User: How does this minibinder sit on its target, a DUF2147 domain-containing protein from Hyphomicrobiales?

Target: MIDLLASSIVAVFTGLLSGPSAMATPFGIWQRADAQIEARFYPCGDKLCARVTAAKDKTARVRSGTALIQSAAKTGHNMWEGPVLDIDSSRTVAGVITLQGSETLSLKGCTATVFCRIDTWHRVK

Starting binder: SEIREEFLRLLRELAEANEENGESSSDSMEKLLKMAERGELSEEKIEEYIEIMKEEIEIIRRKQQ

The two are predicted to dock like this:
Amino acid sequence: MIDLLASSIVAVFTGLLSGPSAMATPFGIWQRADAQIEARFYPCGDKLCARVTAAKDKTARVRSGTALIQSAAKTGHNMWEGPVLDIDSSRTVAGVITLQGSETLSLKGCTATVFCRIDTWHRVK
Amino acid sequence: SEIREEFLRLLRELAEANEENGESSSDSMEKLLKMAERGELSEEKIEEYIEIMKEEIEIIRRKQQ
């Protein structure tokens, strides 16, 4: 009745999964490091999407509801790629999203493949 | 040519702006410089990159204020 092997497997699995399960998904509420923009990151099918939820700097010219990421495909462990809105230039650029632990997300945006900027985002919830 | 000289000036200015912002972009700048030296950039591309670099420099400088 008691499968010691099953319990050990579940406990080991739970321990291993606690590590990976405690590892973040990209989903949730995130804030850019300059605290000017907040966005919700959410699943859209098997892709990553994001939409602005708050903007403090009116010169950024974005509003709540603005699509930040429309459909980024997963391209690696903790990595997604797709078009993103570069809020600072108002251009859509080639984006690479990298999850760096549960609380940090790197958003790299490149214009013409060679002109890149990297923004750090921190999890709010 | 004048357009190539402007391209190189802006490339240097962009590298300086990124360095002042504490960012290293020298690998991207070196790659772009090498492409220009190899004749791999058409005048159309050079003109396009000039406009992009102008905007990028402005954004970086504005964020330093």

Expert: Every structure and outcome here is computed, not measured. The binder lies against strands and loops, mainly using its third helix. Its Leu14, Leu32, Tyr49, Ile52 and Met53 surround target Phe115. Further along, binder Glu55, Glu56 and Lys63 form salt bridges, while Ile59 rests on target Asp88, Ser89 and Arg117. Each mutant is compared with the reference, the best design so far.

User: What happens with valine in place of the binder's Ile52 and aspartate in place of Glu56?

Expert: The modelled interaction gets weaker. Val52 still meets target Thr111 and Phe115, with less hydrophobic surface to offer. Asp56 keeps the salt bridge to target Arg117 and adds Arg91, so the contacts alone don't explain the loss.

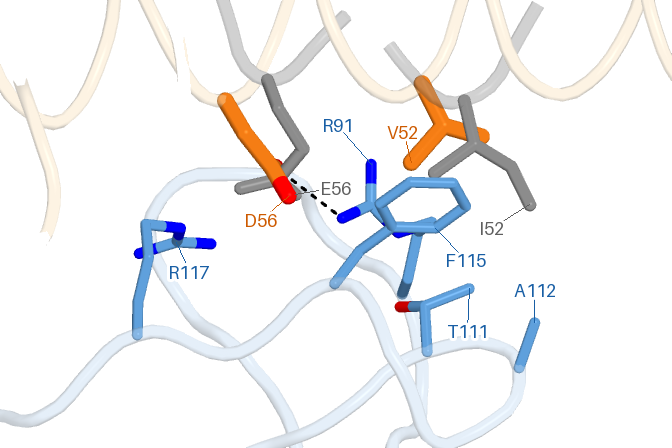
Positions 52 and 56 near target Phe115 and Arg117, with old side chains gray, new ones orange and target residues blue. In every panel, a dashed line is a polar contact in that particular model; the text counts only contacts that most of the models share.

User: And tryptophan in place of Tyr49, with alanine in place of Ile52?

Expert: This is predicted to bind far worse, with no reliable placement. Both original residues touch target Phe115; tryptophan may crowd it, while alanine may leave a gap.

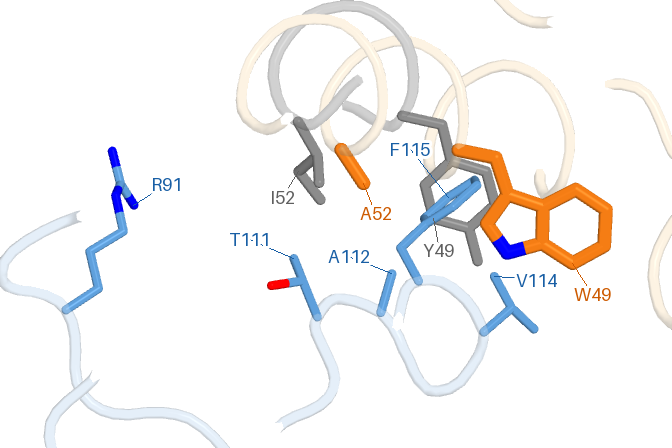
Trp49 and Ala52 near target Thr111 and Phe115.

User: Valine in place of Tyr49 and leucine in place of Ile59?

Expert: The calculation strongly disfavors them and cannot settle the binding position. Valine removes a ring beside target Phe115, and leucine moves the branch point beside target Arg117. Either could matter.

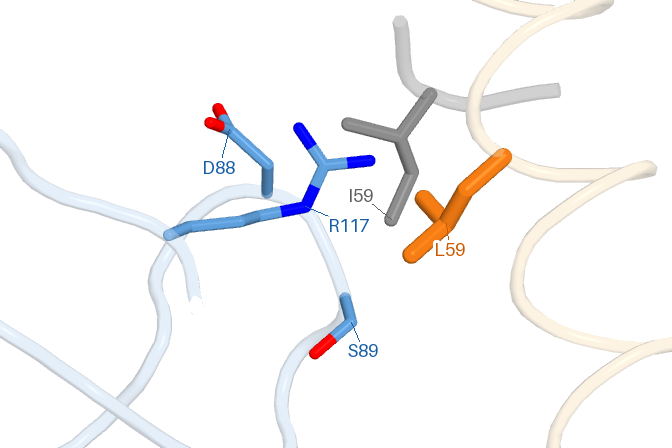
Leu59 near target Asp88, Ser89 and Arg117.

User: What about tyrosine in place of Glu23, with aspartate in place of Glu56?

Expert: The ranking is essentially unchanged. Glu23, in a binder loop, only grazes target Ile118, whereas tyrosine lies against Cys116 and Ile118. Asp56 again pairs with target Arg91 and Arg117. Its tolerance here casts suspicion on Val52 earlier, unless Tyr23 masks a cost.

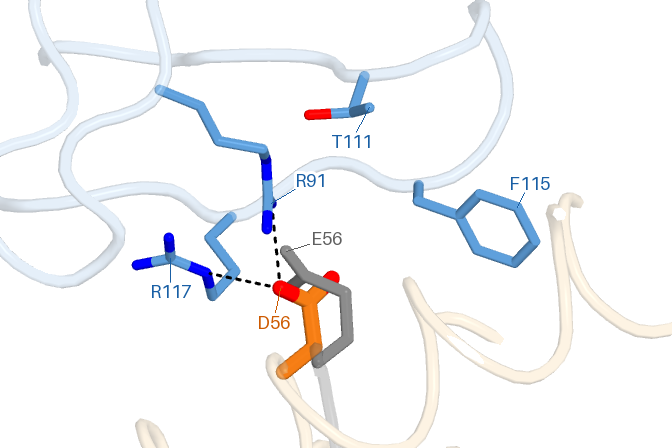
Asp56 near target Arg91 and Arg117.

User: Valine in place of Ile52 and leucine in place of Glu56?

Expert: That ranks far worse, and its docking is uncertain. The drop exceeds that of Val52 with Asp56, suggesting that the acid facing target Arg117 matters.

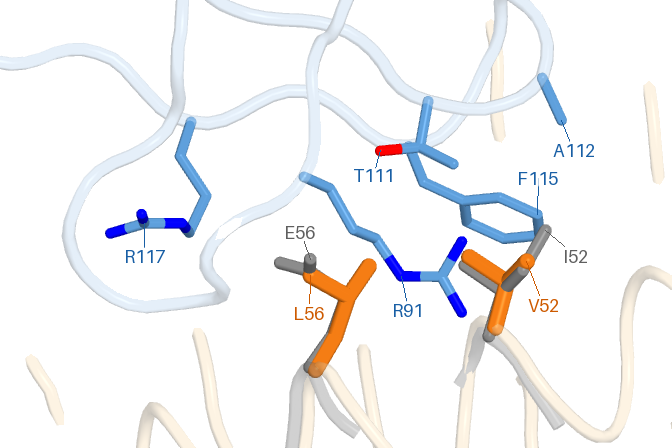
Val52 and Leu56 near target Phe115 and Arg117.

User: Isoleucine in place of both Leu14 and Tyr49?

Expert: Predicted binding is much worse, with no dependable arrangement. Both positions border target Phe115 and remain hydrophobic, so shape may matter as well as greasiness.

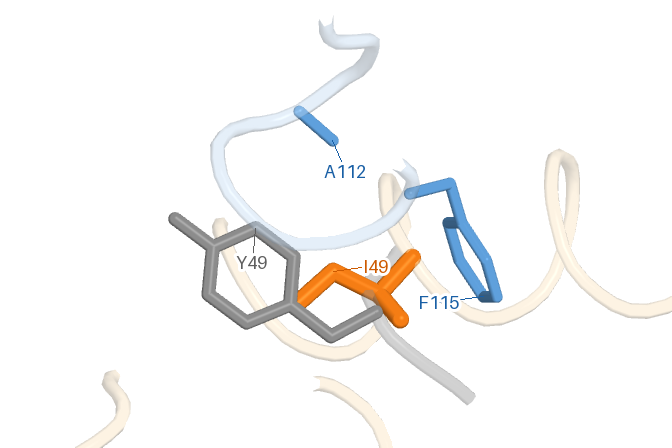
Ile49 near target Ala112 and Phe115.

User: How about arginine in place of both Tyr49 and Lys63?

Expert: The pair is heavily disfavored by the calculation, leaving the complex poorly defined. Arg63 preserves the charge facing target Asp88 and Asp119. Arg49 puts a charge where a ring meets target Phe115, plausibly the greater disruption.

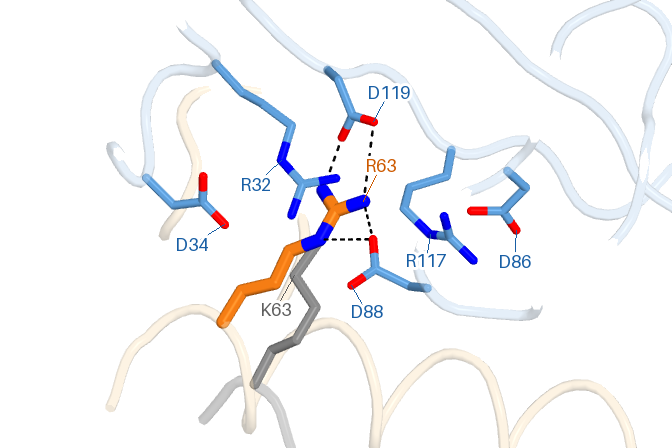
Arg63 near target Asp88 and Asp119.

User: Tyrosine in place of Glu23 and isoleucine in place of Lys63?

Expert: This mutant ranks much worse and lacks a trustworthy position. Isoleucine cannot make lysine's salt bridges to target Asp88 and Asp119. Tyr23 is tolerated alongside Asp56, which points tentatively to Ile63.

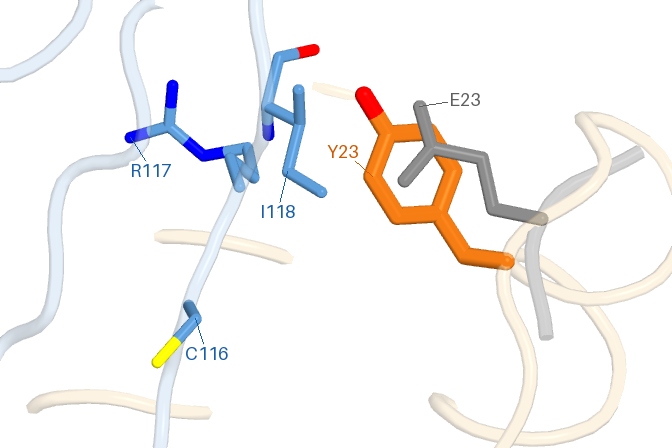
Tyr23 near target Cys116 and Ile118, with the mutant overlaid on the reference's pose.

User: Arginine in place of Glu55 and leucine in place of Glu56?

Expert: The modelled interaction gets far weaker, with no clear binding mode. The acids pairing with target Arg91 and Arg117 both disappear, and Arg55 may repel Arg91.

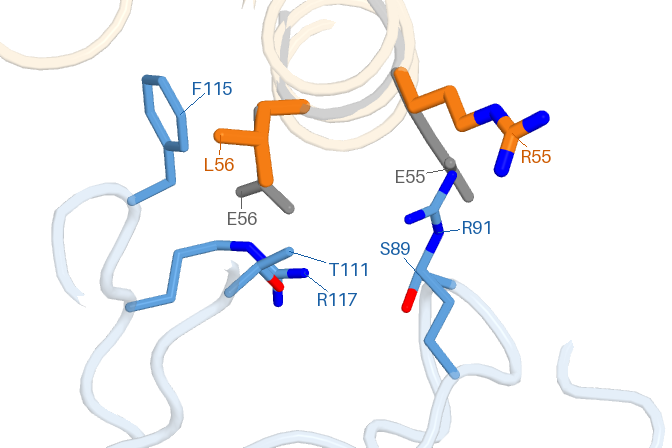
Arg55 and Leu56 near target Arg91 and Arg117, overlaid on the reference's pose.

User: Lysine in place of Met53 and valine in place of Ile59?

Expert: These are predicted to bind much worse, and the placement is doubtful. Lysine brings charge to the hydrophobic cluster around target Phe115, while valine shortens the side chain covering target Asp88, Ser89 and Arg117.

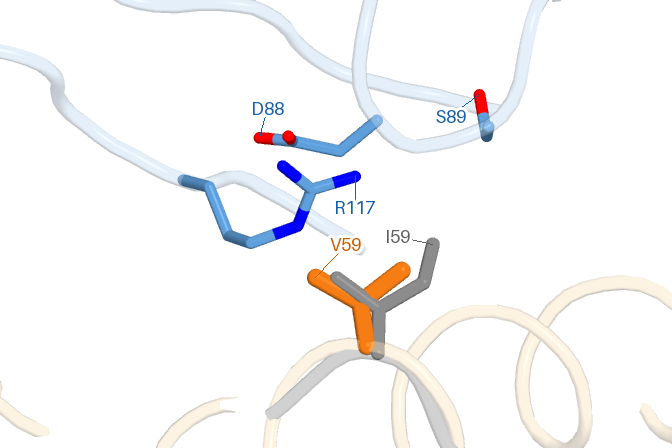
Val59 near target Asp88, Ser89 and Arg117, overlaid on the reference's pose.

User: Glutamine in place of Glu23 and alanine in place of Ser28?

Expert: The calculation favors this mutant, which becomes the reference. Gln23 brushes target Cys116 and Arg117 as well as Ile118, while Ala28, like serine, just reaches target Val114. Such light contacts explain little, though alanine may stabilize the binder's second helix.

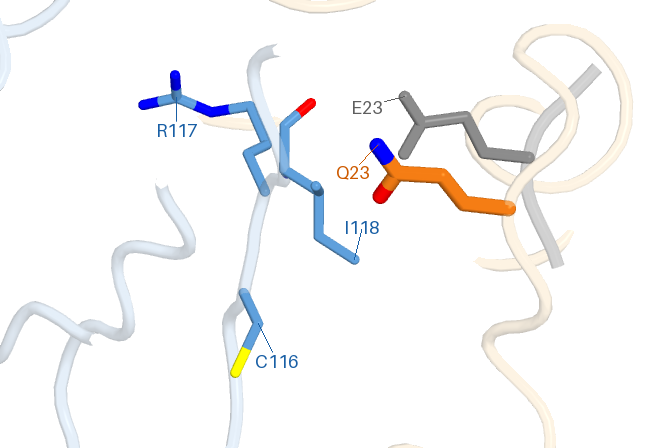
Gln23 near target Cys116, Arg117 and Ile118.

User: Isoleucine in place of Gln23 and histidine in place of Ile52?

Expert: The ranking is far worse, and no convincing complex emerges. Position 23 loses its amide, and polar histidine may fit poorly where isoleucine meets target Thr111 and Phe115.

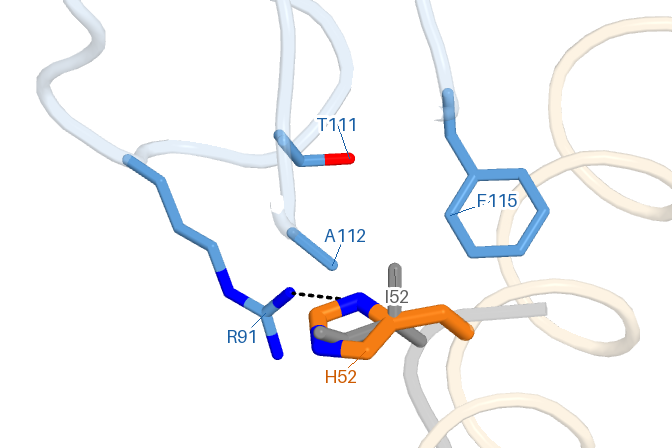
His52 near target Thr111 and Phe115.

User: Aspartate in place of Glu55 and serine in place of Lys63?

Expert: Predicted binding stays about level, so the reference stands. Asp55 retains the bridge to target Arg91. Ser63 gives up the bridges to target Asp88 and Asp119, but also escapes the like charges of Arg32 and Arg117, perhaps an even trade. Lost bridges alone therefore seem insufficient to explain the Ile63 mutant.

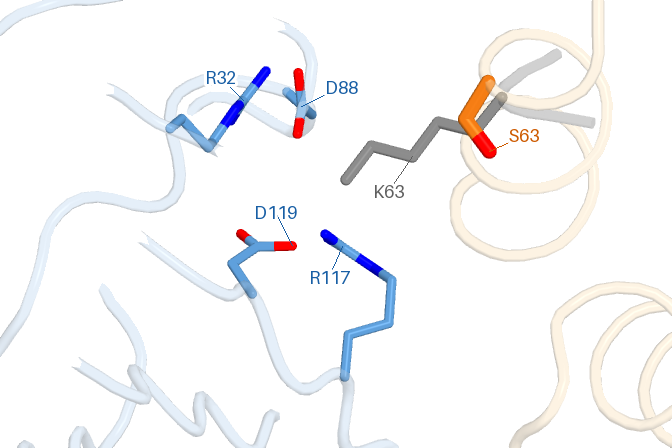
Ser63 near target Arg32, Asp88, Arg117 and Asp119.

User: Tyrosine in place of Leu14 and leucine in place of Met29?

Expert: The modelled interaction gets stronger, making this the reference. Tyr14 keeps leucine's contact with target Phe115, now ring against ring, while position 29 has no persistent target contact before or after. Binder Lys31 gains a hydrogen bond to the target's Thr113 backbone, and binder Tyr49 leaves Ala112. Neither mutation can be credited alone.

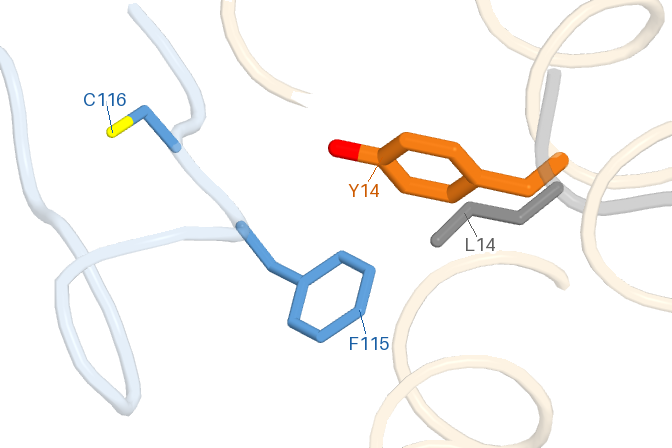
Tyr14 near target Phe115 and Cys116.

User: Histidine in place of Tyr14 and serine in place of Glu56?

Expert: That ranks much worse. His14 only skims target Phe115 and Cys116. Ser56 loses the salt bridges that the reference's Glu56 makes with target Arg91 and Arg117, and binder Lys31 loses its hydrogen bond. Both the hydrophobic and charged patches appear to suffer.

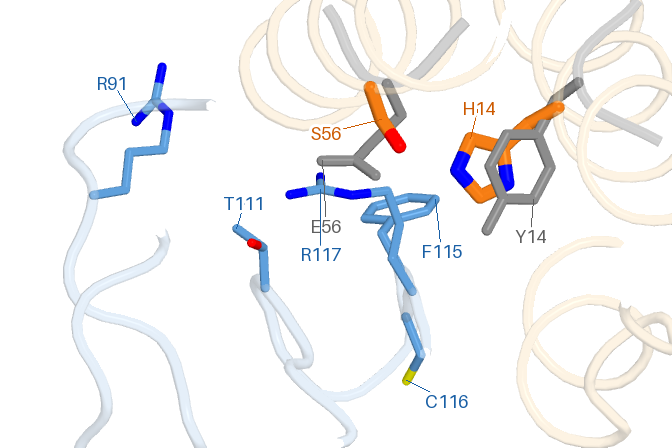
His14 and Ser56 near target Phe115, Arg91 and Arg117.

User: Aspartate in place of Glu43 and lysine in place of Glu44?

Expert: The calculation is indifferent. Neither position holds a contact with the target before or after, which probably explains why even a charge reversal is tolerated.

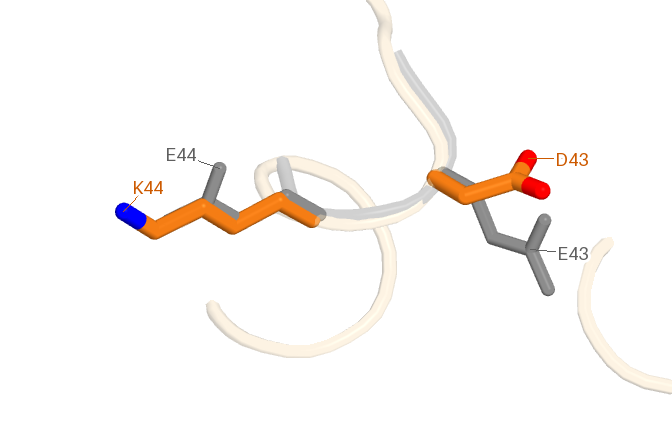
Asp43 and Lys44, with no target residue close enough to draw.

User: Alanine in place of Leu32 and phenylalanine in place of Glu56?

Expert: Binding is predicted to be far worse. Leu32 covers target Val114 and Phe115, but alanine scarcely reaches Val114. Phe56 lies against target Thr111, Phe115 and Arg117, forfeiting the salt bridges, and Lys31's hydrogen bond goes too. Binder Leu29 now meets Phe115, apparently without compensating.

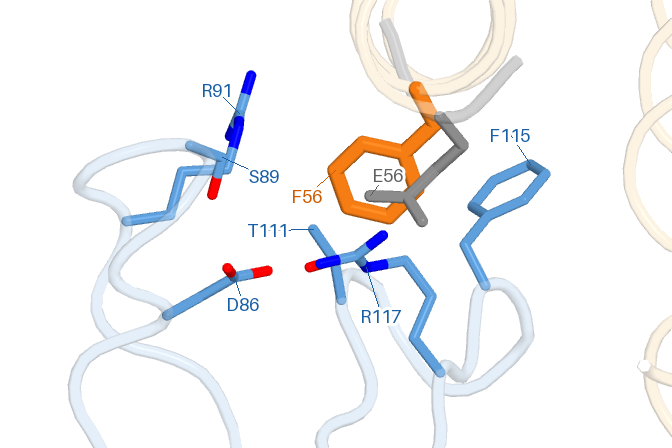
Phe56 near target Thr111, Phe115 and Arg117.

User: Leucine in place of Glu30 and arginine in place of Lys63?

Expert: This ranks about the same. Position 30 stays off the interface. Arg63 keeps lysine's bridges and adds target Asp34, but remains near target Arg32 and Arg117. Its tolerance here suggests Arg49 drives the loss in the double-arginine mutant.

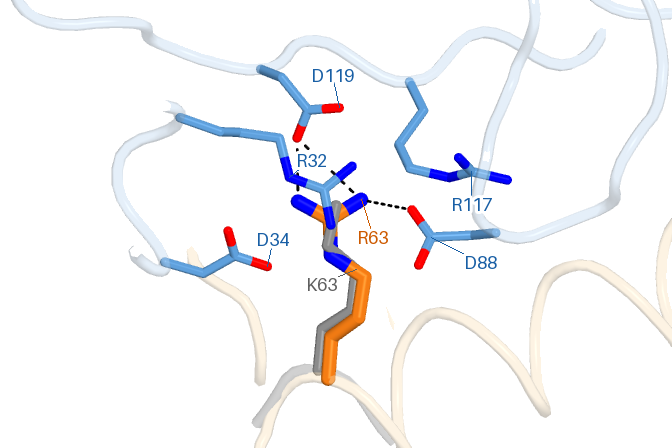
Arg63 near target Asp34, Asp88 and Asp119.

User: Which design comes out best, and what does this target want?

Expert: The one carrying Tyr14, Gln23, Ala28 and Leu29 ranks far better than the start. In its confidently predicted interface, Gln23 hydrogen-bonds to the target's Ile118 backbone and Ala28 rests against target Val114.

Final binder: SEIREEFLRLLREYAEANEENGQSSSDALEKLLKMAERGELSEEKIEEYIEIMKEEIEIIRRKQQ

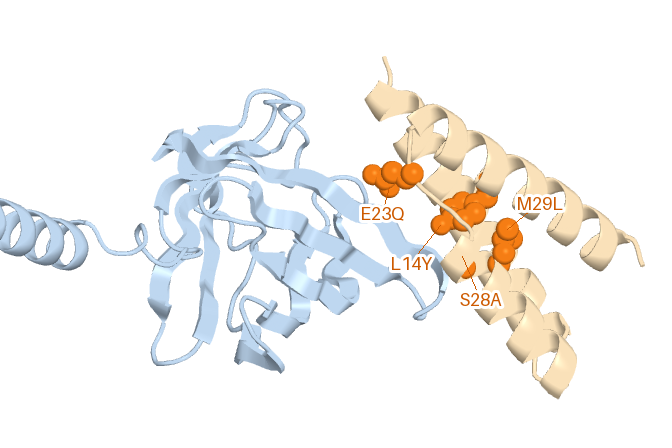
The final complex, target pale blue and binder pale orange, with side chains differing from the start as orange spheres.

The predictions favor a hydrophobic enclosure for target Phe115, built from binder Tyr14, Leu32, Tyr49, Ile52 and Met53. They favor acids at binder positions 55 and 56, facing target Arg91 and Arg117, with Ile59 alongside. At the edge, Gln23 and Lys31 supply hydrogen bonds to the target's backbone. Position 63 accepts lysine, arginine or serine, and positions 30, 43 and 44 tolerate the changes tried.

Paired mutations leave individual blame uncertain, but the calculations argue against replacing Tyr49, shrinking or charging the cluster around Phe115, reshaping Ile59, putting isoleucine at 63, or removing the acid at 56.